User: The target is a thioredoxin family protein from Chloroflexota.

Target sequence: MTGKDRLKIDLLYFEGCPSWQEALSNLKTALLRKGVAAEIRPIRVEDEAQAAALRFNGSPSFQIDGRDWWPEERQGYPLCCRVYPTQAGLRGAPGVEMLQAKLDEILL

Starting binder: SLSLEELSELFKIMLKKMKDFKEELDKLDSYGKISDEDLLIVYKTKLIMSDIYYYKKPKGEDIKDGKEYVDKANKILAEILKGIQEKDKQQ

Predicted starting complex, target first:
């Protein structure tokens, strides 16, 4: 992948879930620590048809080129919150260290 | 396998358990002390209700009040996550 000039990261969110701004902040911190330039595109998911089209795995989610950073096998794509296994415990947004590790994987 | 009426009653019971958990968190102000096990149970309960309602029941069947119960379960999960976030900010 030669995306080191500019990554385009989609942050998918549902307004009914509280954690997307924390997720955005955590991603910005992770990008800064890794020295990675990226365009962050927040995408509000408003209905179930849009969620299915985007393969939305719950709010918040991160995608590059339509591929979720933590892929899941799902029967459907409801408008709901997503739970992440952070170092501080289960939370509604991925932690900075989780995002840093995923950036390392994506950029290899 | 469960009838549509039995599924509606199951959803109601599952929703009540999530509500009782949320009420206990509010009464004890214990959002900063939720175990991973308890939060995972709440999350999986909501996921199971959603999967049954949207994808596992046969097309054209209706679980009485099913969407209402699923929507309320989603809201309870969101409220719990908000409470956790607020406790995190106090540290």
């Amino acid at each position: 992948m030669t995306g080191k000039d500019r990554l385009k990261i989609d942050l998918l969110y549902f307004e009914g879930c509280p954690s997307w701004q924390e997720a955005l902040s955590n991603l910005k911190t992770a990008l800064l620590r890794k020295g990675v330039a990226a365009e962050i595109r927040p995408i509000r998911v408003e209905d179930e048809a849009q969620a299915a089209a985007l393969r939305f795995n719950g709010s918040p989610s991160f995608q590059i080129d339509g591929r979720d950073w933590w892929p899941e096998e799902r029967q459907g794509y409801p408008l709901c919150c997503r739970v992440y296994p952070t170092q501080a415990g289960l939370r509604g947004a991925p932690g900075v260290e989780m995002l840093q590790a995923k950036l390392d994987e994506i950029l290899l | 396998s469960l009838s549509l009426e039995e599924l509606s009653e199951l959803f109601k019971i599952m929703l009540k358990k999530m509500k009782d958990f949320k009420e206990e968190l509010d009464k004890l102000d214990s959002y900063g002390k939720i175990s991973d096990e308890d939060l995972l149970i709440v999350y999986k309960t909501k996921l199971i209700m959603s999967d049954i309602y949207y994808y596992k029941k046969p097309k054209g069947e209706d679980i009485k009040d099913g969407k209402e119960y699923v929507d309320k379960a989603n809201k309870i999960l969101a409220e719990i996550l908000k409470g956790i976030q607020e406790k995190d900010k106090q540290q």

The structures and binding outcomes here are all computed, with no measurements behind them.

The first trial is Y54H+L81H. Y54, in binder helix 2, hydrogen-bonds to target E48, while L81, in helix 3, packs against target C81 and G92. Does this variant lose affinity?

Advisor: Yes, a large loss is predicted. H54 only grazes the target, losing the E48 bond. H81 keeps leucine's partners and adds target P18, but may be too polar for this patch.

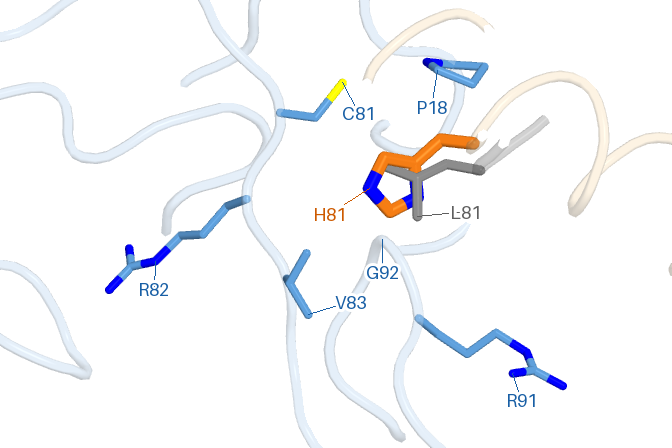
L81H beside target P18, C81 and G92, with old side chains gray, new ones orange and target residues blue. Only one of the repeated predictions is pictured each time, with dashes for its possible hydrogen bonds; some don't hold up in repeat predictions, and the text doesn't count them.

User: Suppose D36L+Y43L+D88S were present. In helix 2, D36 touches target G89 and bonds to L90's backbone, and Y43 touches target V83. D88 forms a salt bridge with target R91. Would binding be poorer?

Advisor: Yes, much poorer in the model. L36 and L43 still touch target L90 and V83, but the backbone bond and salt bridge disappear. Those polar links probably matter.

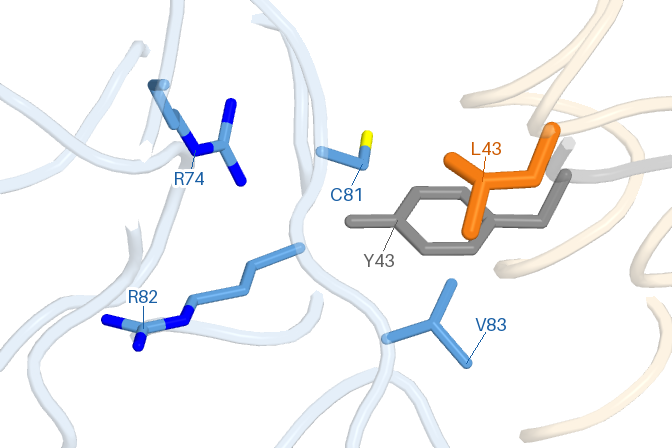
Y43L near target R82 and V83.

User: Judge Y55H+L81S, replacing binder residues that rest on target Q75 and on C81 and G92, respectively. Does binding drop?

Advisor: Yes, predicted binding drops sharply, and no reliable pose emerges. Small, polar serine may leave leucine's space unfilled.

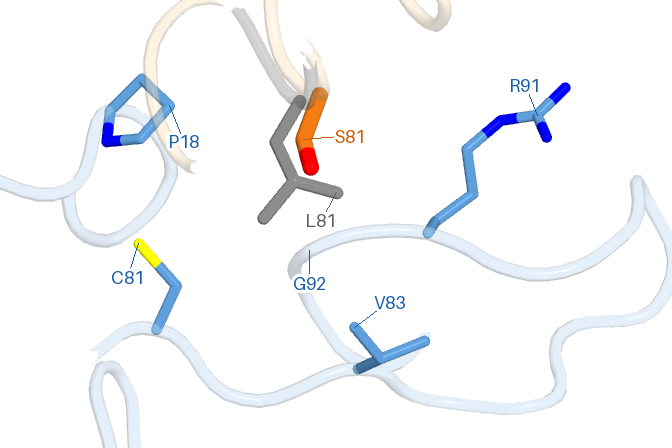
L81S laid onto the parent's pose, near target C81 and G92.

User: In L47R+L77V+D88I, the leucines barely reach target R74 and C81, respectively, while D88 pairs with target R91. Is affinity lost?

Advisor: Yes, the predicted loss is large. R47 pairs with target E72 but sits near positive R74, V77 remains marginal, and I88 merely packs on R91. Repulsion and the missing R91 bridge may outweigh the new pairing.

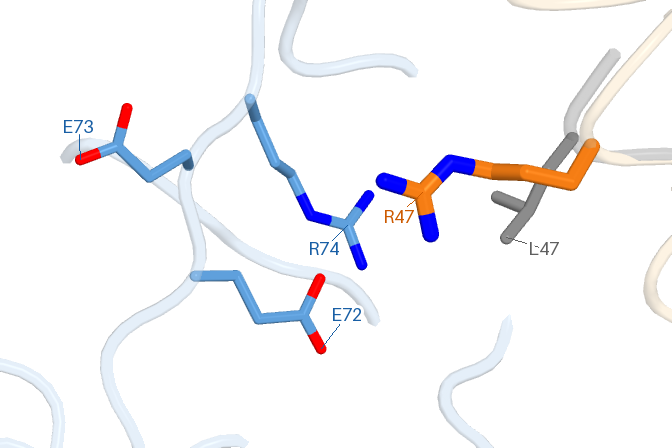
L47R near target E72 and R74.

User: Suppose helix 3 carried A78I+L81F+I84M. A78 grazes target G16, P18 and C81, L81 touches C81 and G92, and I84 touches R91. Would the binder be poorer?

Advisor: No, it is predicted to be about as good, so the parent stays. I78 and F81 pack more widely, reaching target F14 and V83 respectively, and binder D51 pairs with target R74. But M84 and D88 lose their hold on target R91, perhaps cancelling the gains.

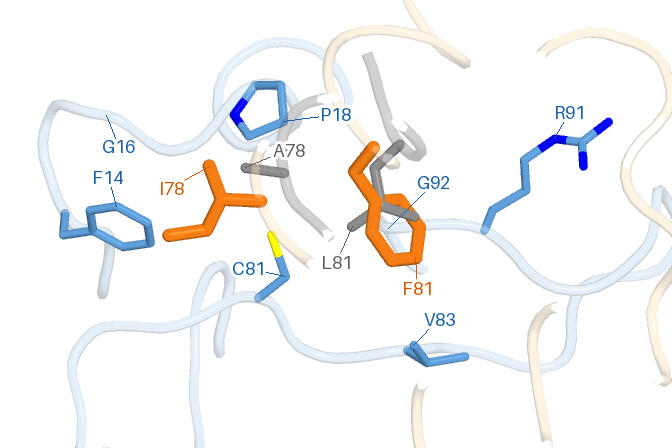
L81F and A78I near target F14, C81 and V83.

User: Judge Y55Q+A78V+K82L. Y55 rests on target Q75, A78 skims the loops around target P18 and C81, and K82 touches P18. Does binding drop?

Advisor: No, it climbs in the prediction, making this the new parent. Q55 and L82 keep the old partners, while V78 packs on target C81. Binder L47 now touches target R74, and D51 bonds to R74 and Q75's backbone. Closer packing and charge pairing may help, though no single edit can be credited.

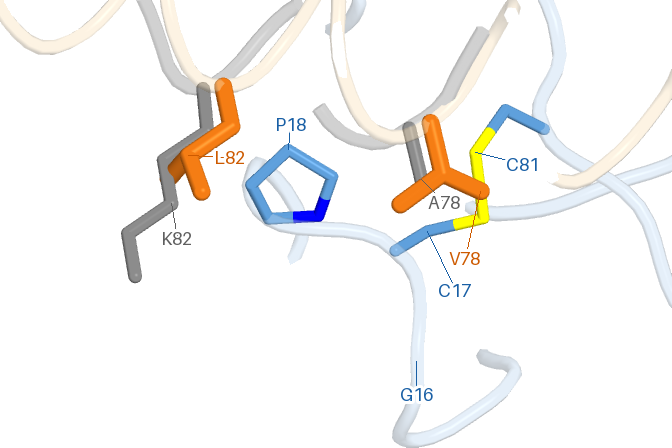
A78V and K82L near target P18 and C81.

User: In D36Q+V78K+L81Y, D36 holds target G89 and L90, V78 touches target C81, and L81 now covers C81, V83 and G92. Is affinity lost?

Advisor: Yes, heavily, by prediction, with no dependable pose. A charge and a hydroxyl may fit poorly in the nonpolar patch around target C81.

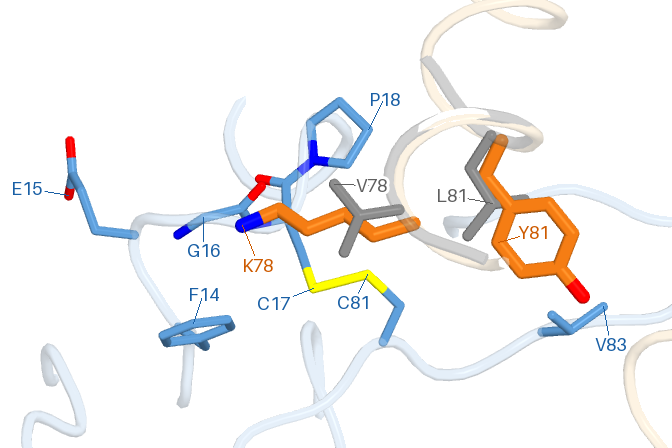
L81Y and V78K laid onto the parent's pose, near target P18, C81 and V83.

User: Suppose L2F+Q55Y+E79K were present. Q55 touches target Q75, while L2 and E79 make no steady contact. Would binding be poorer?

Advisor: Yes, far poorer in the model. The pose shifts, none of the new residues holds the target, and binder L47 and V78 lose their packing. The contacts don't explain the shift.

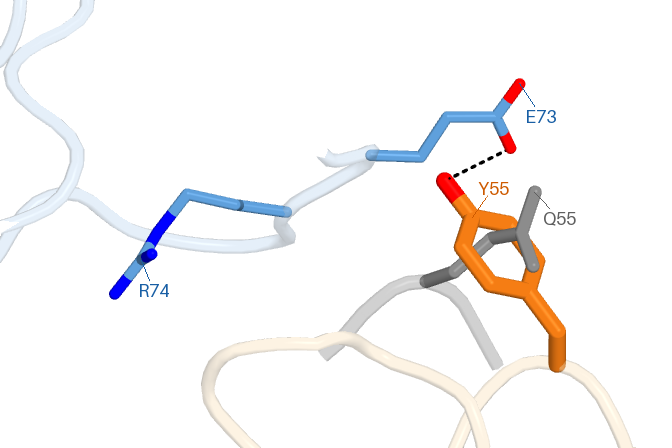
Q55Y near target E73 and R74, with the parent laid onto the new pose.

User: Judge Y54F+N74Y+L81E. Y54 bonds to target E48 and lies along Q75, G76 and P78, binder N74 touches target C80, and L81 covers the target's C81 patch. Does binding drop?

Advisor: Yes, predicted binding falls steeply, leaving no trustworthy pose. Phenylalanine lacks the hydroxyl for bonding to E48, and burying glutamate is probably costly.

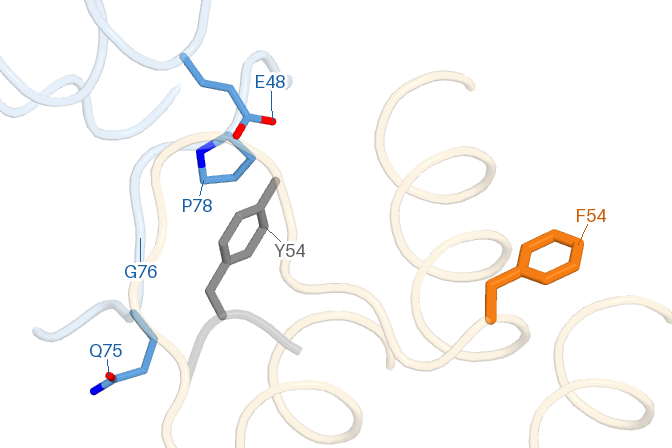
Y54F laid onto the parent's pose, near target E48, Q75 and P78.

User: In D51L+L81M+L82M, D51 bonds to target R74 and Q75, L81 covers target C81, V83 and G92, and L82 touches target P18. Is affinity lost?

Advisor: Yes, a large loss is predicted, with the pose uncertain. The methionines stay nonpolar, so removing D51's charge and hydrogen bonding is a likely suspect.

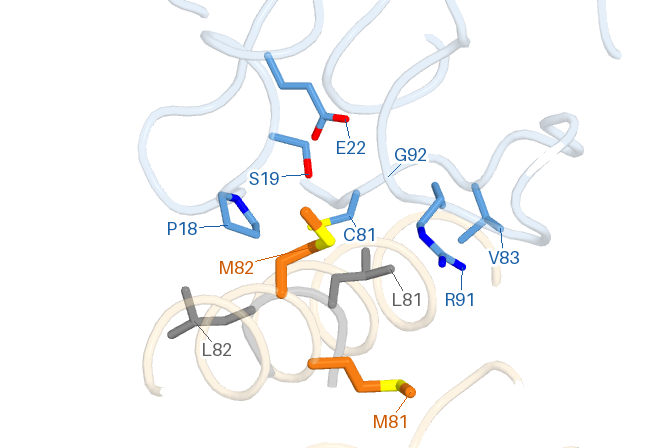
L81M and L82M laid onto the parent's pose, near target P18, C81 and V83.

User: Suppose helix 2 carried D36T+L39N+L47D. D36 and L39 contact target L90, and L47 rests on target R74. Would binding be poorer?

Advisor: Yes, much poorer computationally, and no convincing pose is found. Although aspartate could attract R74, losing both leucines probably removes useful nonpolar packing.

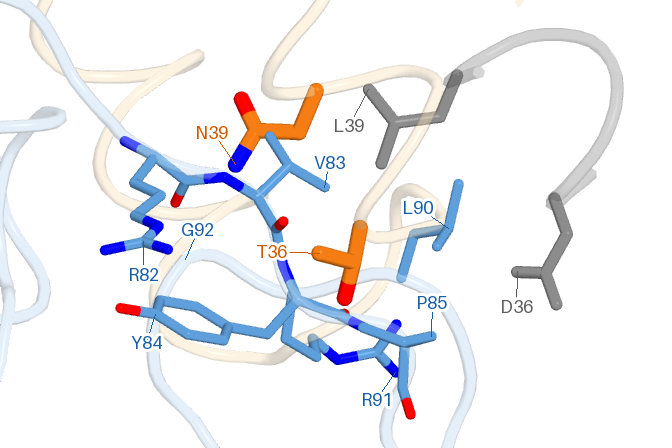
D36T and L39N laid onto the parent's pose, near target L90.

User: Judge L40V+Y43L. L40 packs on target L90, while Y43 touches target R82 and V83 and bonds to V83's backbone. Does binding drop?

Advisor: Yes, sharply in the prediction. V40 hardly reaches L90, L43 retains only V83 packing, and binder D36 loses packing too. The smaller side chains seem unable to span the gap.

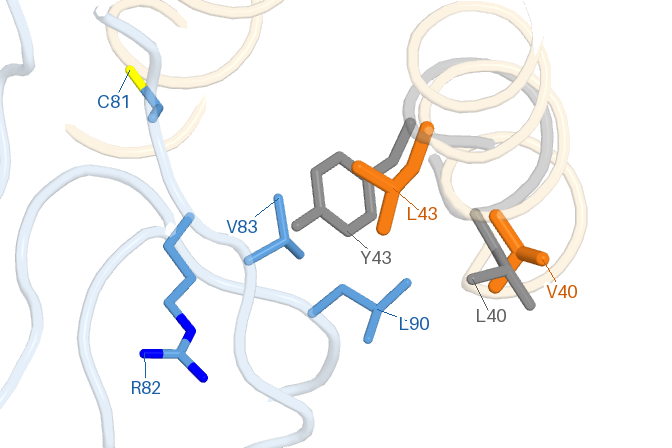
Y43L and L40V near target R82, V83 and L90.

User: In D36A+L47F+S50G, D36 holds target G89 and L90, L47 touches target R74, and S50 brushes target Q75 and P78. Is affinity lost?

Advisor: Yes, the modelled loss is large. A36 and F47 only graze their partners, G50 has no steady contact, and binder D51 loses its salt bridge. Glycine may also loosen helix 2.

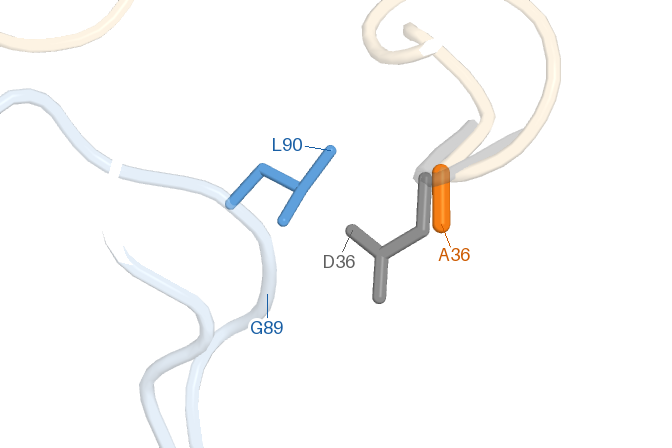
D36A near target G89 and L90.

User: Suppose P58K+L82K were present. P58, in helix 2, has no steady contact, and L82 touches target P18. Would binding be poorer?

Advisor: No, it is predicted to be better, and this becomes the parent. K58 bonds to target Q75's side chain and backbone, K82 still touches P18, and binder L77 gains packing on target C81. Lysine's reach and ability to donate hydrogen bonds, which proline lacks, likely help at 58.

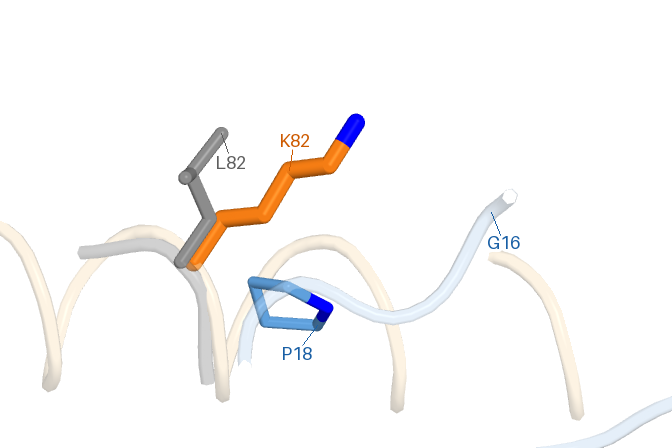
L82K near target G16 and P18.

User: Judge L47V+D51N. L47 packs on target R74, while D51 pairs with R74 and bonds to Q75's backbone. Does binding drop?

Advisor: Yes, predicted binding drops. V47 loses contact, and neutral N51 keeps the Q75 bond but not the salt bridge. Both edits loosen the grip on R74, the probable cause.

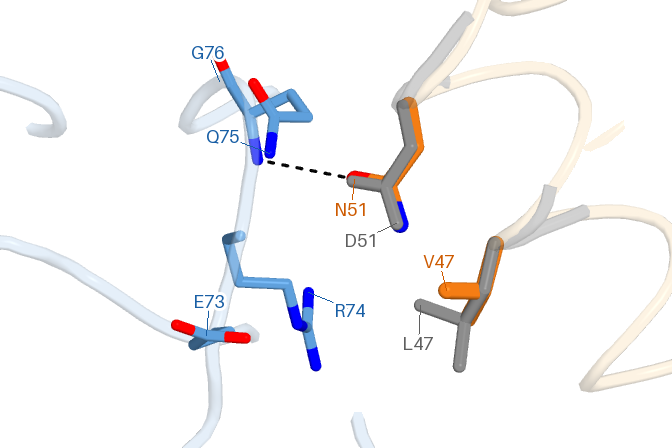
D51N and L47V near target R74 and Q75.

User: In Q55Y+I84R, Q55 touches target Q75 and I84 touches target R91. Is affinity lost?

Advisor: No, predicted affinity is preserved, and the parent stays. Y55 still touches Q75. R84 bonds to target L90's backbone, a gain perhaps offset by repulsion from R91.

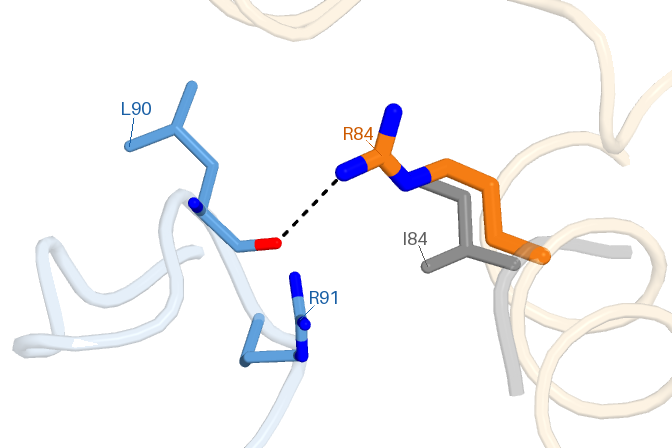
I84R near target L90 and R91.

User: Suppose L39M+K58H+L77Y were present. L39 touches target L90, K58 bonds to target Q75, and L77 touches target C81. Would binding be poorer?

Advisor: Yes, far poorer by prediction. M39 and Y77 keep their partners, but H58 loses Q75 and binder D51 loses its bridge to target R74. Histidine may be too short to secure that loop.

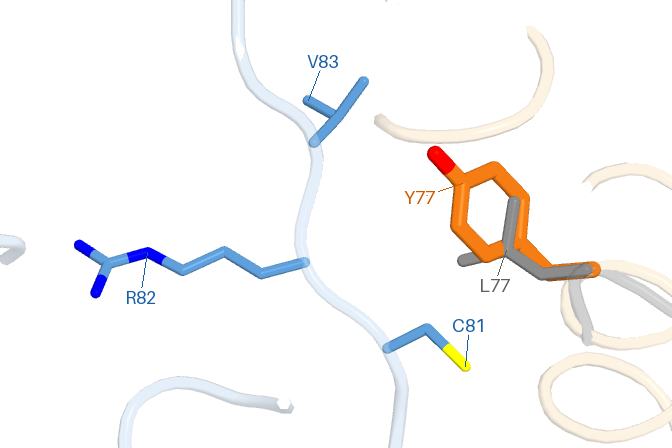
L77Y near target C81, R82 and V83.

User: Judge K46H+Q55Y+V78A. K46 skims target C80 and C81, Q55 touches target Q75, and V78 touches C81. Does binding drop?

Advisor: No, it holds steady in the model, and the parent stays. H46 packs on target C80, Y55 on Q75 and A78 on C17, while binder L47 leaves target R74. The gains and losses seem to balance.

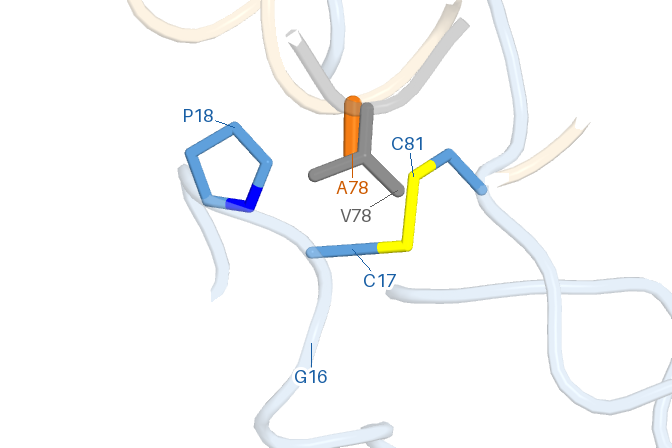
V78A near target C17 and C81.

User: Which design is best overall?

Advisor: The one carrying Y55Q+P58K+A78V, with position 82 back to lysine. It is predicted to bind far better than the start, with a confidently modelled interface.

Final binder: SLSLEELSELFKIMLKKMKDFKEELDKLDSYGKISDEDLLIVYKTKLIMSDIYYQKKKKGEDIKDGKEYVDKANKILVEILKGIQEKDKQQ

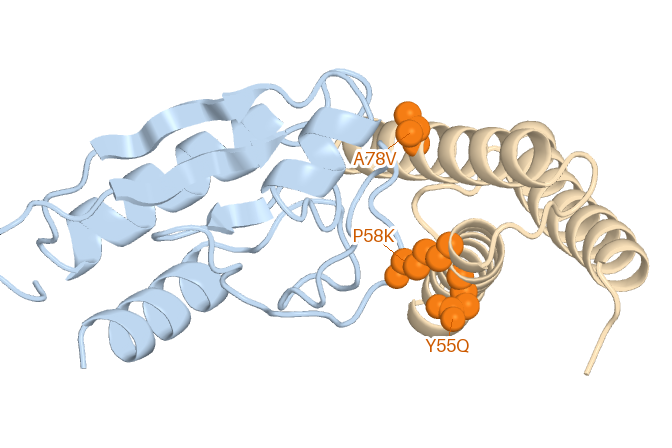
The final complex, target pale blue and binder pale orange, with side chains that differ from the start as orange spheres.

User: What does this target want from a binder?

Advisor: The predictions favor two helices lying across its loops, though combined edits make each position's role an inference.

In binder helix 2, they favor D36 for bonding to target L90's backbone, leucines at 39 and 40 against L90, and tyrosine at 43 over target R82 and V83. Target R74 suits nonpolar L47 and acidic D51. Binder Y54 bonds to target E48, and a long donor, K58, holds target Q75.

In helix 3, they favor a sizeable nonpolar residue at 81 against target C81 and V83, preferably leucine, flanked by L77 and V78. Acidic D88 complements target R91. Binder positions 55, 78, 82 and 84 allow some variety.

The predictions argue against polar or charged residues at binder position 81, smaller ones at 40 and 43, and giving up the polar links made by D36, D51, Y54, K58 and D88.